# Designing a minibinder against a nucleotidyl transferase domain

Our target was a polymerase nucleotidyl transferase domain-containing protein from Chloroflexota. The site spanned a helix face, a neighbouring strand and nearby loops. Every structure and outcome here was computed, so each is a plausible prediction that no experiment has checked.

Target sequence: MLSTKDARIARKVKRRLLAVTPVQRLVVYGSRARGDATKYSDLDLYIELPNDVDLPLRKKIREIAWEVSLDSGIVISTLVGGERLKGQPILKAIKKEGIAV

Starting binder, 88 residues: MSEKERELERAMVEAAEEQIAILRSIPHAALGARMIAAFVNQYYAEGGLGVKDDVDDLIELVEFIERHFGVEELRETRERLRRRLEAQ

Structure prediction before any mutation:
Amino acid sequence: MLSTKDARIARKVKRRLLAVTPVQRLVVYGSRARGDATKYSDLDLYIELPNDVDLPLRKKIREIAWEVSLDSGIVISTLVGGERLKGQPILKAIKKEGIAV
Amino acid sequence: MSEKERELERAMVEAAEEQIAILRSIPHAALGARMIAAFVNQYYAEGGLGVKDDVDDLIELVEFIERHFGVEELRETRERLRRRLEAQ
């Protein structure tokens, strides 16, 4: 189950991303989505974007995650969707346990 | 991946491990250690976009951590990694 605090943090990331790029979906996965997180667990975010990510955009996404990590005290880990993730087990876990925000 | 890229990747991971250890010894900066660990995990999960670009991003993350936590102890590791990047 996704806590109110974790959902608020994930939505903050999504809002900051939307200011710089269209976002199709932002999905919380991992222990915070499963409900077995500790306070030291990362907030794992899977990000679906409509287009391939160039280097400047990748750097902006990383910087947003770093800034929100400082603000929240919870490390934000991002995983941007793309062709290279196709078929990887992490996508199955995201589909099974992910919570879109 | 070329032999030079493998060497650069190894240098990045070694620097990150050293940086994590240093930050863990500085209580007010412990979140920074976790941020670097998350960076490394993301690198392996995404398969990397290009090791030079990822090394550049790690250097930026370390500078971000140095600035926000007021720590100078990472400077040598960061400068060593930057020199390896520039030698490519």
């Amino acid at each position: 189950m996704l806590s109110t605090k974790d959902a608020r943090i994930a939505r903050k990331v999504k809002r900051r991303l939307l200011a710089v790029t269209p976002v199709q979906r932002l999905v919380v996965y991992g222990s915070r989505a499963r409900g077995d997180a500790t306070k030291y667990s990362d907030l794992d975010l899977y990000i679906e974007l409509p287009n391939d990510v160039d280097l400047p955009l990748r750097k902006k996404i990383r910087e947003i995650a770093w800034e929100v990590s400082l603000d929240s005290g919870i490390v934000i880990s991002t995983l941007v969707g793309g062709e290279r993730l196709k078929g990887q087990p992490i996508l199955k876990a995201i589909k099974k346990e992910g919570i879109a925000v | 991946m070329s032999e030079k890229e493998r060497e650069l990747e190894r240098a990045m991971v070694e620097a990150a491990e050293e940086q994590i250890a240093i930050l863990r010894s500085i209580p007010h900066a412990a979140l920074g250690a976790r941020m670097i660990a998350a960076f490394v995990n993301q690198y392996y999960a995404e398969g990397g976009l290009g090791v030079k670009d990822d090394v550049d991003d790690l250097i930026e993350l370390v500078e971000f951590i140095e600035r926000h936590f007021g720590v100078e102890e990472l400077r040598e590791t960061r400068e060593r990694l930057r020199r390896r990047l520039e030698a490519q």

The target offered a greasy patch at Trp66, Leu70 and Val75, and a basic region at Arg58, Lys59, Arg62 and Arg84. The binder met it with its second and third helices. All mutations were in the binder, each round building on the best design so far, the baseline.

## Round 1

Leu31Ala + Arg34Gln + Asp54Trp was predicted to hold the target more weakly, and was dropped. Alanine no longer reached the target's Leu70 and Gly73, glutamine lost the hydrogen bond to its Tyr40 backbone, and tryptophan gave up salt bridges to its Arg58 and Arg62. Any of these losses could have mattered.

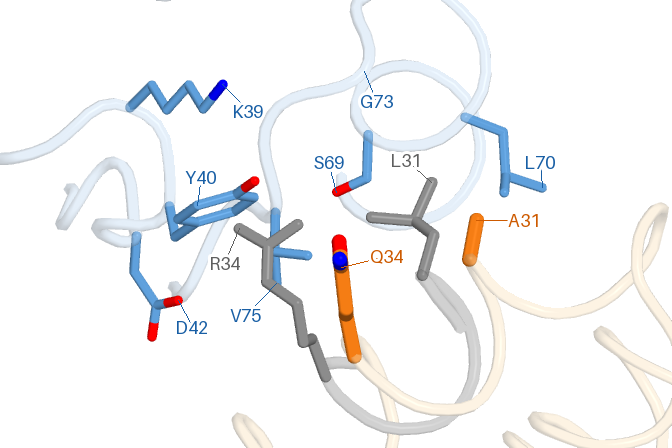
Arg34Gln and Leu31Ala near Tyr40, Leu70, Gly73 and Val75, with old side chains gray, new ones orange and target residues blue. Throughout, dashed lines are the polar contacts of just the one model drawn; some don't hold up in repeat predictions, and the text doesn't count them.

## Round 2

Next came Glu46Lys + Leu61Tyr, which hurt predicted binding. On the second helix, Glu46 had paired with the target's Arg58 and hydrogen-bonded to its Val80 backbone. Lysine did neither, and its charge probably suited this basic region poorly. Tyrosine kept leucine's contact with the target's Trp66.

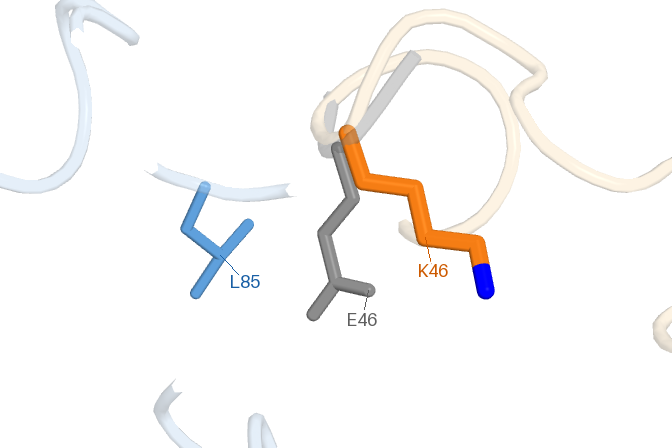
Glu46Lys near the target's Leu85, with the old binder laid onto the new pose.

## Round 3

The outcome of Met35Gln + Glu46Met + Phe64Tyr was a large predicted loss. Glutamine left the target's Trp66 and Ser69 for Val75, plausibly leaving the greasy patch less well covered. Met46 lay against the target's Leu79, Arg84 and Leu85 but could form no salt bridge, and Tyr64 lost touch with its Glu67.

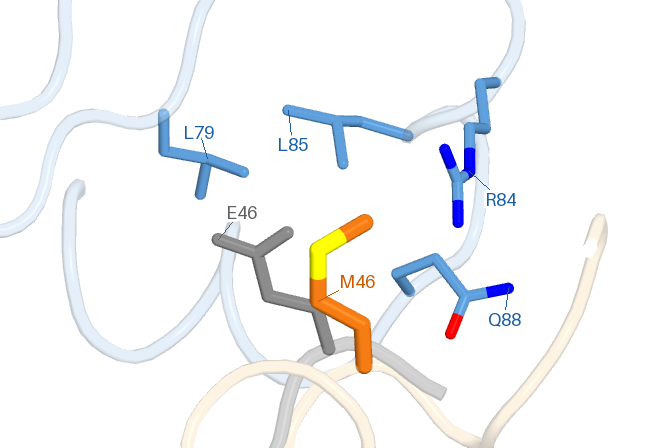
Glu46Met beside the target's Leu79, Arg84 and Leu85, with the old binder overlaid on the new pose.

## Round 4

For predicted binding, Leu31Ser + Asp54Tyr was very harmful. Small, polar serine only grazed the target's Val75, abandoning Leu70 and Gly73. Tyrosine hydrogen-bonded to the target's Arg62, but lacked aspartate's charge. As in the first round, these two positions changed together, so their effects could not be separated.

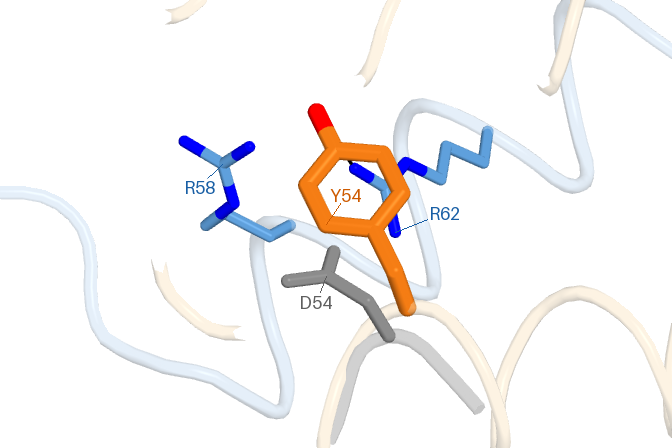
Asp54Tyr beside the target's Arg58 and Arg62.

## Round 5

With Arg34Asn + Ala45Glu + Glu46Pro + Leu49Ile, the target was expected to be held about as tightly, so the baseline stayed. Asparagine lost the bond to the target's Tyr40, proline traded the Arg58 salt bridge for contact with Gln88, and Glu45 found no steady partner. Ile49 still met the target's Arg58. A new bridge from the binder's Glu60 to the target's Arg62 may have compensated.

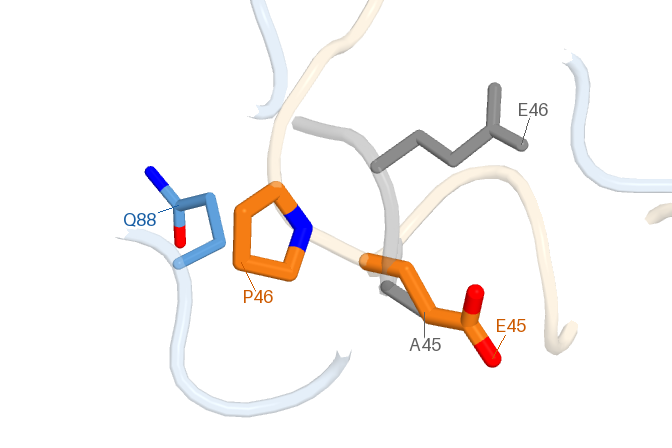
Glu46Pro and Ala45Glu near the target's Gln88, with the old binder laid onto the new pose.

## Round 6

Then came Leu31Thr + Phe39Tyr + Glu60Lys + Leu61Arg, which badly hurt modelled binding. Threonine lost the target's Leu70, and tyrosine moved from its Arg62 to Trp66. Lys60 forfeited the salt bridge to the target's Lys59, while Arg61 lay against its Arg62. Adding positive charge opposite a positive surface probably contributed.

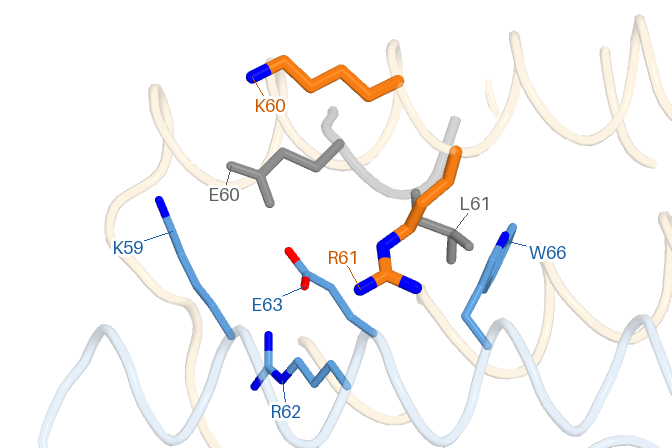
Leu61Arg and Glu60Lys facing the target's Lys59, Arg62, Glu63 and Trp66.

## Round 7

The outcome of Phe39His + Glu60Gln was a predicted improvement, and both mutations entered the baseline. Histidine only brushed the target's Arg62, and glutamine touched its Lys59 without a salt bridge. Elsewhere, the binder's Arg34, Met35 and Glu46 gained contacts with the target's Gly73 backbone, Val75 and Leu85, respectively. The mutated residues' own contacts did not explain the gain.

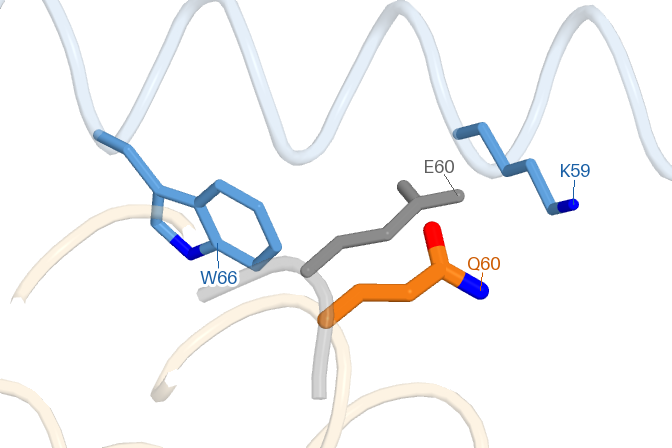
Glu60Gln beside the target's Lys59 and Trp66.

## Round 8

For computed binding, Arg34Lys + Ala45Ile + Leu61Tyr was very harmful. Lysine kept the target's Val75 but lost the bond to its Gly73 backbone, while Tyr61 stayed against its Trp66. The pose shifted: the backbone of Ile45 bonded to the target's Arg84, and the binder's Glu46 lost its salt bridge there.

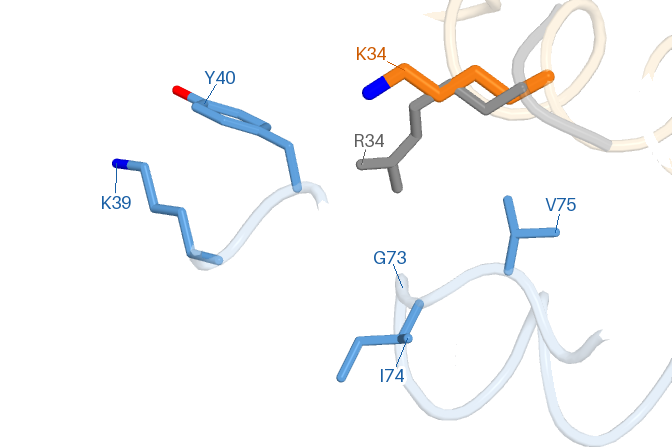
Arg34Lys near the target's Tyr40, Gly73 and Val75.

## Round 9

With Arg34Gln + Gln42Thr + Leu49Glu, the target was predicted to be held more tightly, and this became the baseline. Gln34 hydrogen-bonded to the target's Asp42 and Tyr40 backbone while keeping Val75, a good use of an amide that can both donate and accept hydrogen bonds. Thr42 lost the bond to the target's Thr78, and Glu49, in a loop, only skimmed its Arg84. Arg34Gln had also been in the first round's losing set, so its company evidently mattered.

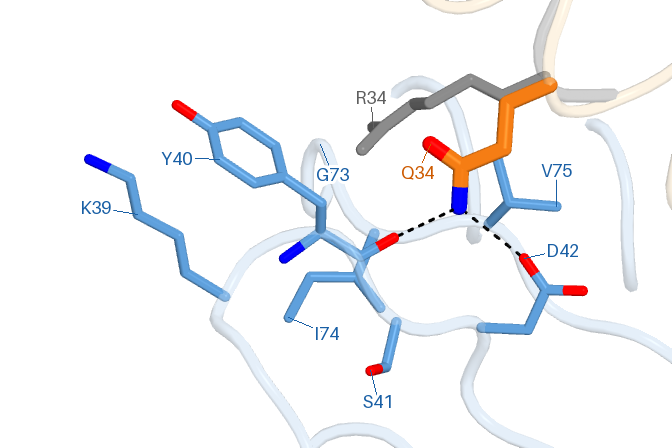
Arg34Gln among the target's Tyr40, Asp42, Gly73 and Val75.

## Round 10

We turn to Glu46Arg + Gln60Glu + Phe64Trp + His68Trp, which hurt predicted binding. Arginine lost the salt bridge to the target's Arg84, again putting positive charge in a basic region. Glu60 bridged to the target's Lys59 and Arg62, and both tryptophans touched its Leu70, but that did not rescue the set.

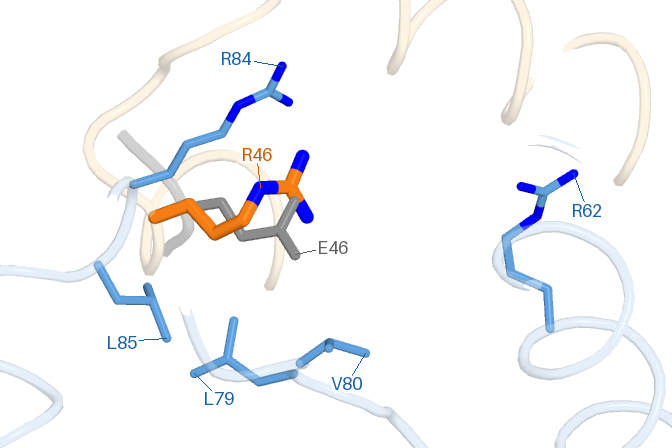
Glu46Arg near the target's Arg62, Leu79, Arg84 and Leu85.

## Round 11

The outcome of Gln34Ile + Asp54Ile + Asp57Asn + Phe64Tyr was a large computed loss, with no reliable placement of the binder. In the baseline, the two third-helix aspartates had bridged to the target's Arg58 and Arg62, and Asp54 also to Arg84. Removing both charges, along with the hydrogen-bonding amide of Gln34, plausibly cost too much anchoring.

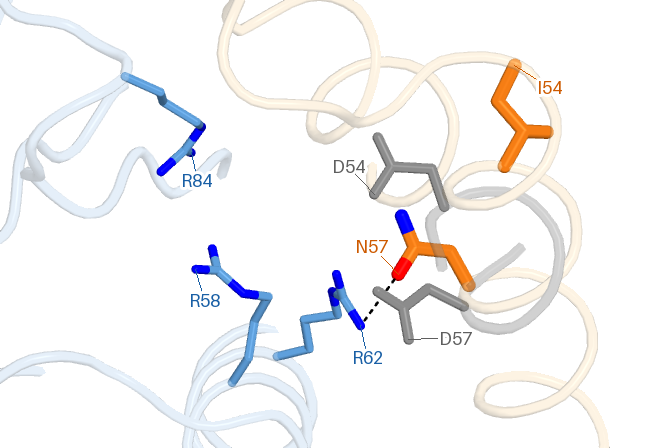
Asp57Asn and Asp54Ile with the target's Arg58, Arg62 and Arg84.

## Round 12

For predicted binding, Gln19Leu + Ala30Arg + Leu31Met + Phe64Leu was beneficial, and all four were carried forward. Long, flexible methionine kept the target's Leu70, Gly73 and Val75 and added Ser69. Leu64 still covered the target's Trp66 and Leu70, and the binder's Glu46 gained a bridge to its Arg62. Leu19 and Arg30 made no lasting target contact. Methionine's reach was a possible cause, though it was not tested alone.

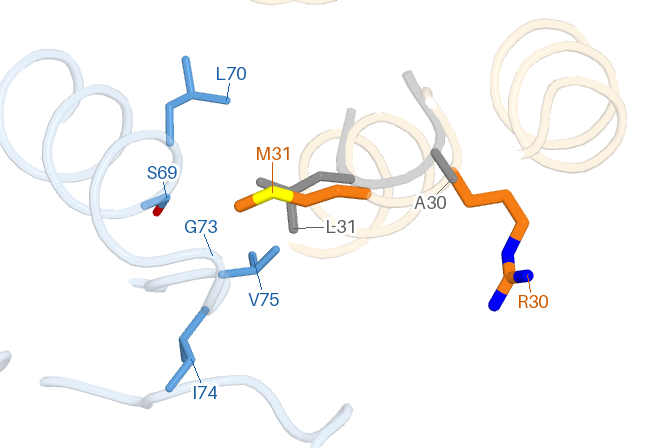
Leu31Met and Ala30Arg near the target's Ser69, Leu70, Gly73 and Val75.

## Round 13

Glu46Asp + Leu61Phe + His68Lys + Phe69Tyr was expected to hold the target more weakly. Aspartate bridged to the target's Arg58 and Arg84, phenylalanine spread across its Arg62, Glu63 and Trp66, and lysine stayed by its Leu70. But the binder's Tyr69 and Met31 both lost Leu70, and its Leu64 lost the target's Trp66. Thinner coverage of that patch may have outweighed the gains.

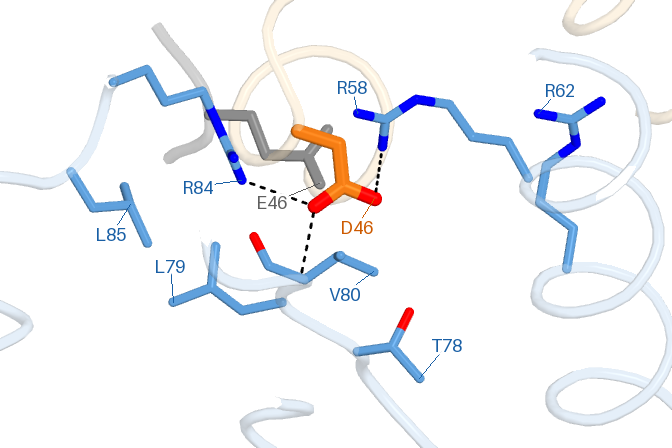
Glu46Asp among the target's Arg58, Arg62, Val80 and Arg84.

## Round 14

Next came Asp53Ser + Leu64Lys, which left predicted binding about the same and was not kept. Serine touched the target's Leu55 as aspartate had. Lysine gave up the target's Leu70 but stayed against Trp66 and formed a salt bridge with Glu67, apparently an even trade.

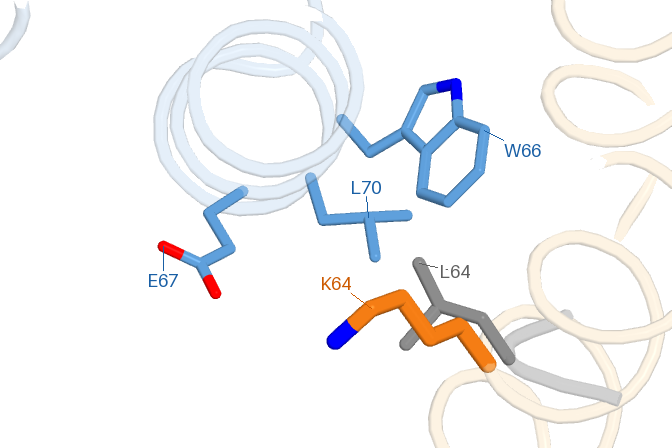
Leu64Lys beside the target's Trp66, Glu67 and Leu70.

## Round 15

The outcome of Gln34Trp + Glu46Asp + Leu61Ala was a large predicted loss. Tryptophan spread over the target's Tyr40, Ser41, Ile74 and Val75, keeping the Asp42 bond but not the one to the Tyr40 backbone. Shorter Asp46 held the target's Arg84 but lost Arg62, Leu79 and Leu85. Alanine still touched the target's Trp66, presumably burying less of it.

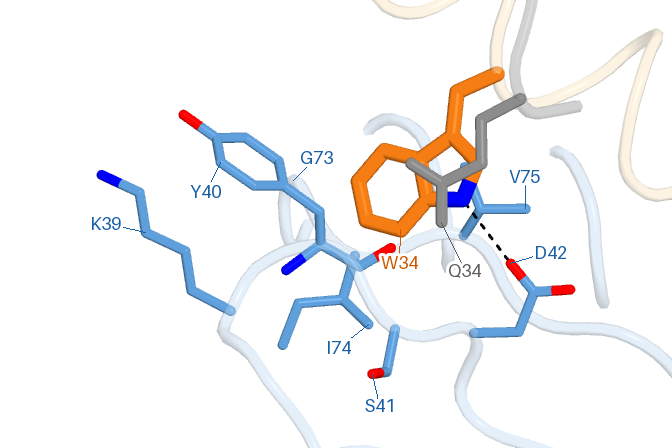
Gln34Trp against the target's Tyr40, Ser41, Asp42, Ile74 and Val75.

## Round 16

For modelled binding, Met31Asp + His39Gln + Glu49Ala + Asp57Pro was very harmful, and no trustworthy pose emerged. Aspartate put a charge where methionine had covered the target's Leu70 and Val75. Proline removed a salt bridge to its Arg62 and may have distorted the third helix. Either seemed a likelier cause than changing the lighter contacts of His39 and Glu49.

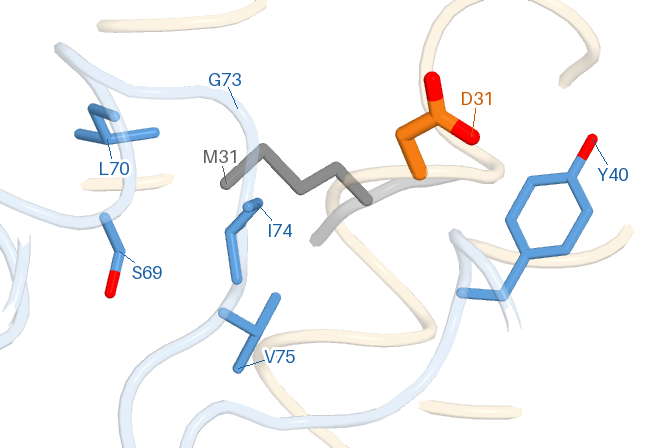
Met31Asp near the target's Leu70, Gly73 and Val75, with the variant laid onto the earlier design's pose.

## Round 17

With Gln34Met + Asp53Tyr, the target was predicted to be held about equally tightly, so the baseline stood. Methionine replaced glutamine's hydrogen bonds with nonpolar contact on the target's Tyr40, keeping Val75, and tyrosine still met its Leu55. Those hydrogen bonds were evidently not indispensable.

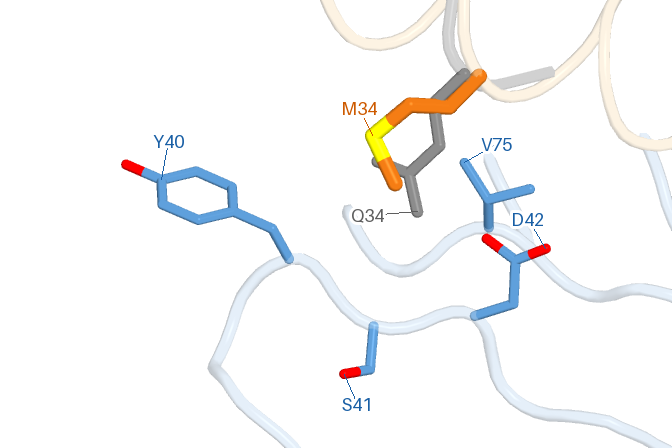
Gln34Met beside the target's Tyr40, Asp42 and Val75.

## What this target wants

The best design came from round 12 and carried the mutations of rounds 7, 9 and 12. It was predicted to bind far better than the start, with a confidently modelled interface.

Final binder: MSEKERELERAMVEAAEELIAILRSIPHARMGAQMIAAHVNTYYAEGGEGVKDDVDDLIQLVELIERHFGVEELRETRERLRRRLEAQ

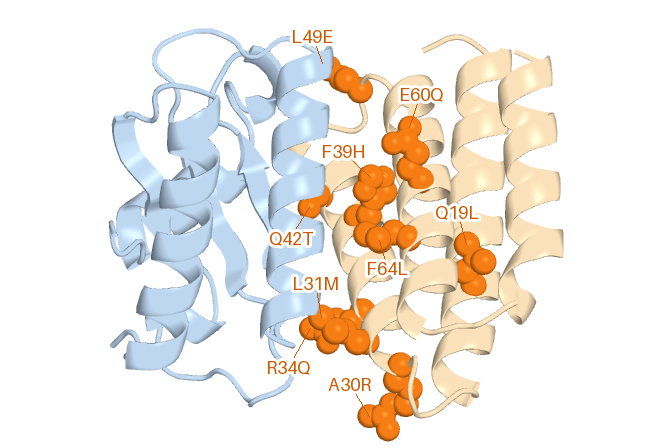
The final complex, with the target pale blue, the binder pale orange and side chains that differ from the start as orange spheres.

The predictions favored nonpolar cover for the target's Trp66, Leu70 and Val75, supplied by the binder's Met31, Met35, Leu61, Leu64 and Phe69, with His68 alongside. Methionine or leucine suited position 31, and every set putting a small or polar residue there lost. So did every set replacing Leu61.

Opposite the target's Arg62 and Arg84, the predictions favored acids at binder positions 46, 54 and 57. Every set removing Asp54 or Asp57 lost, whereas Glu46 gave way to proline in one neutral set. Neutral Gln60 served beside the target's Lys59, and His39 rested against its Arg62. At binder position 34, glutamine fitted the target's loop at Tyr40 and Asp42, with methionine apparently comparable. Position 53 tolerated varied side chains, and position 64 accepted lysine.

Because mutations always came in groups, these preferences remain inferences. They argue against stripping nonpolar cover from the greasy patch, removing the aspartates that meet the target's arginines, or placing positive charge at binder positions 46, 60 and 61.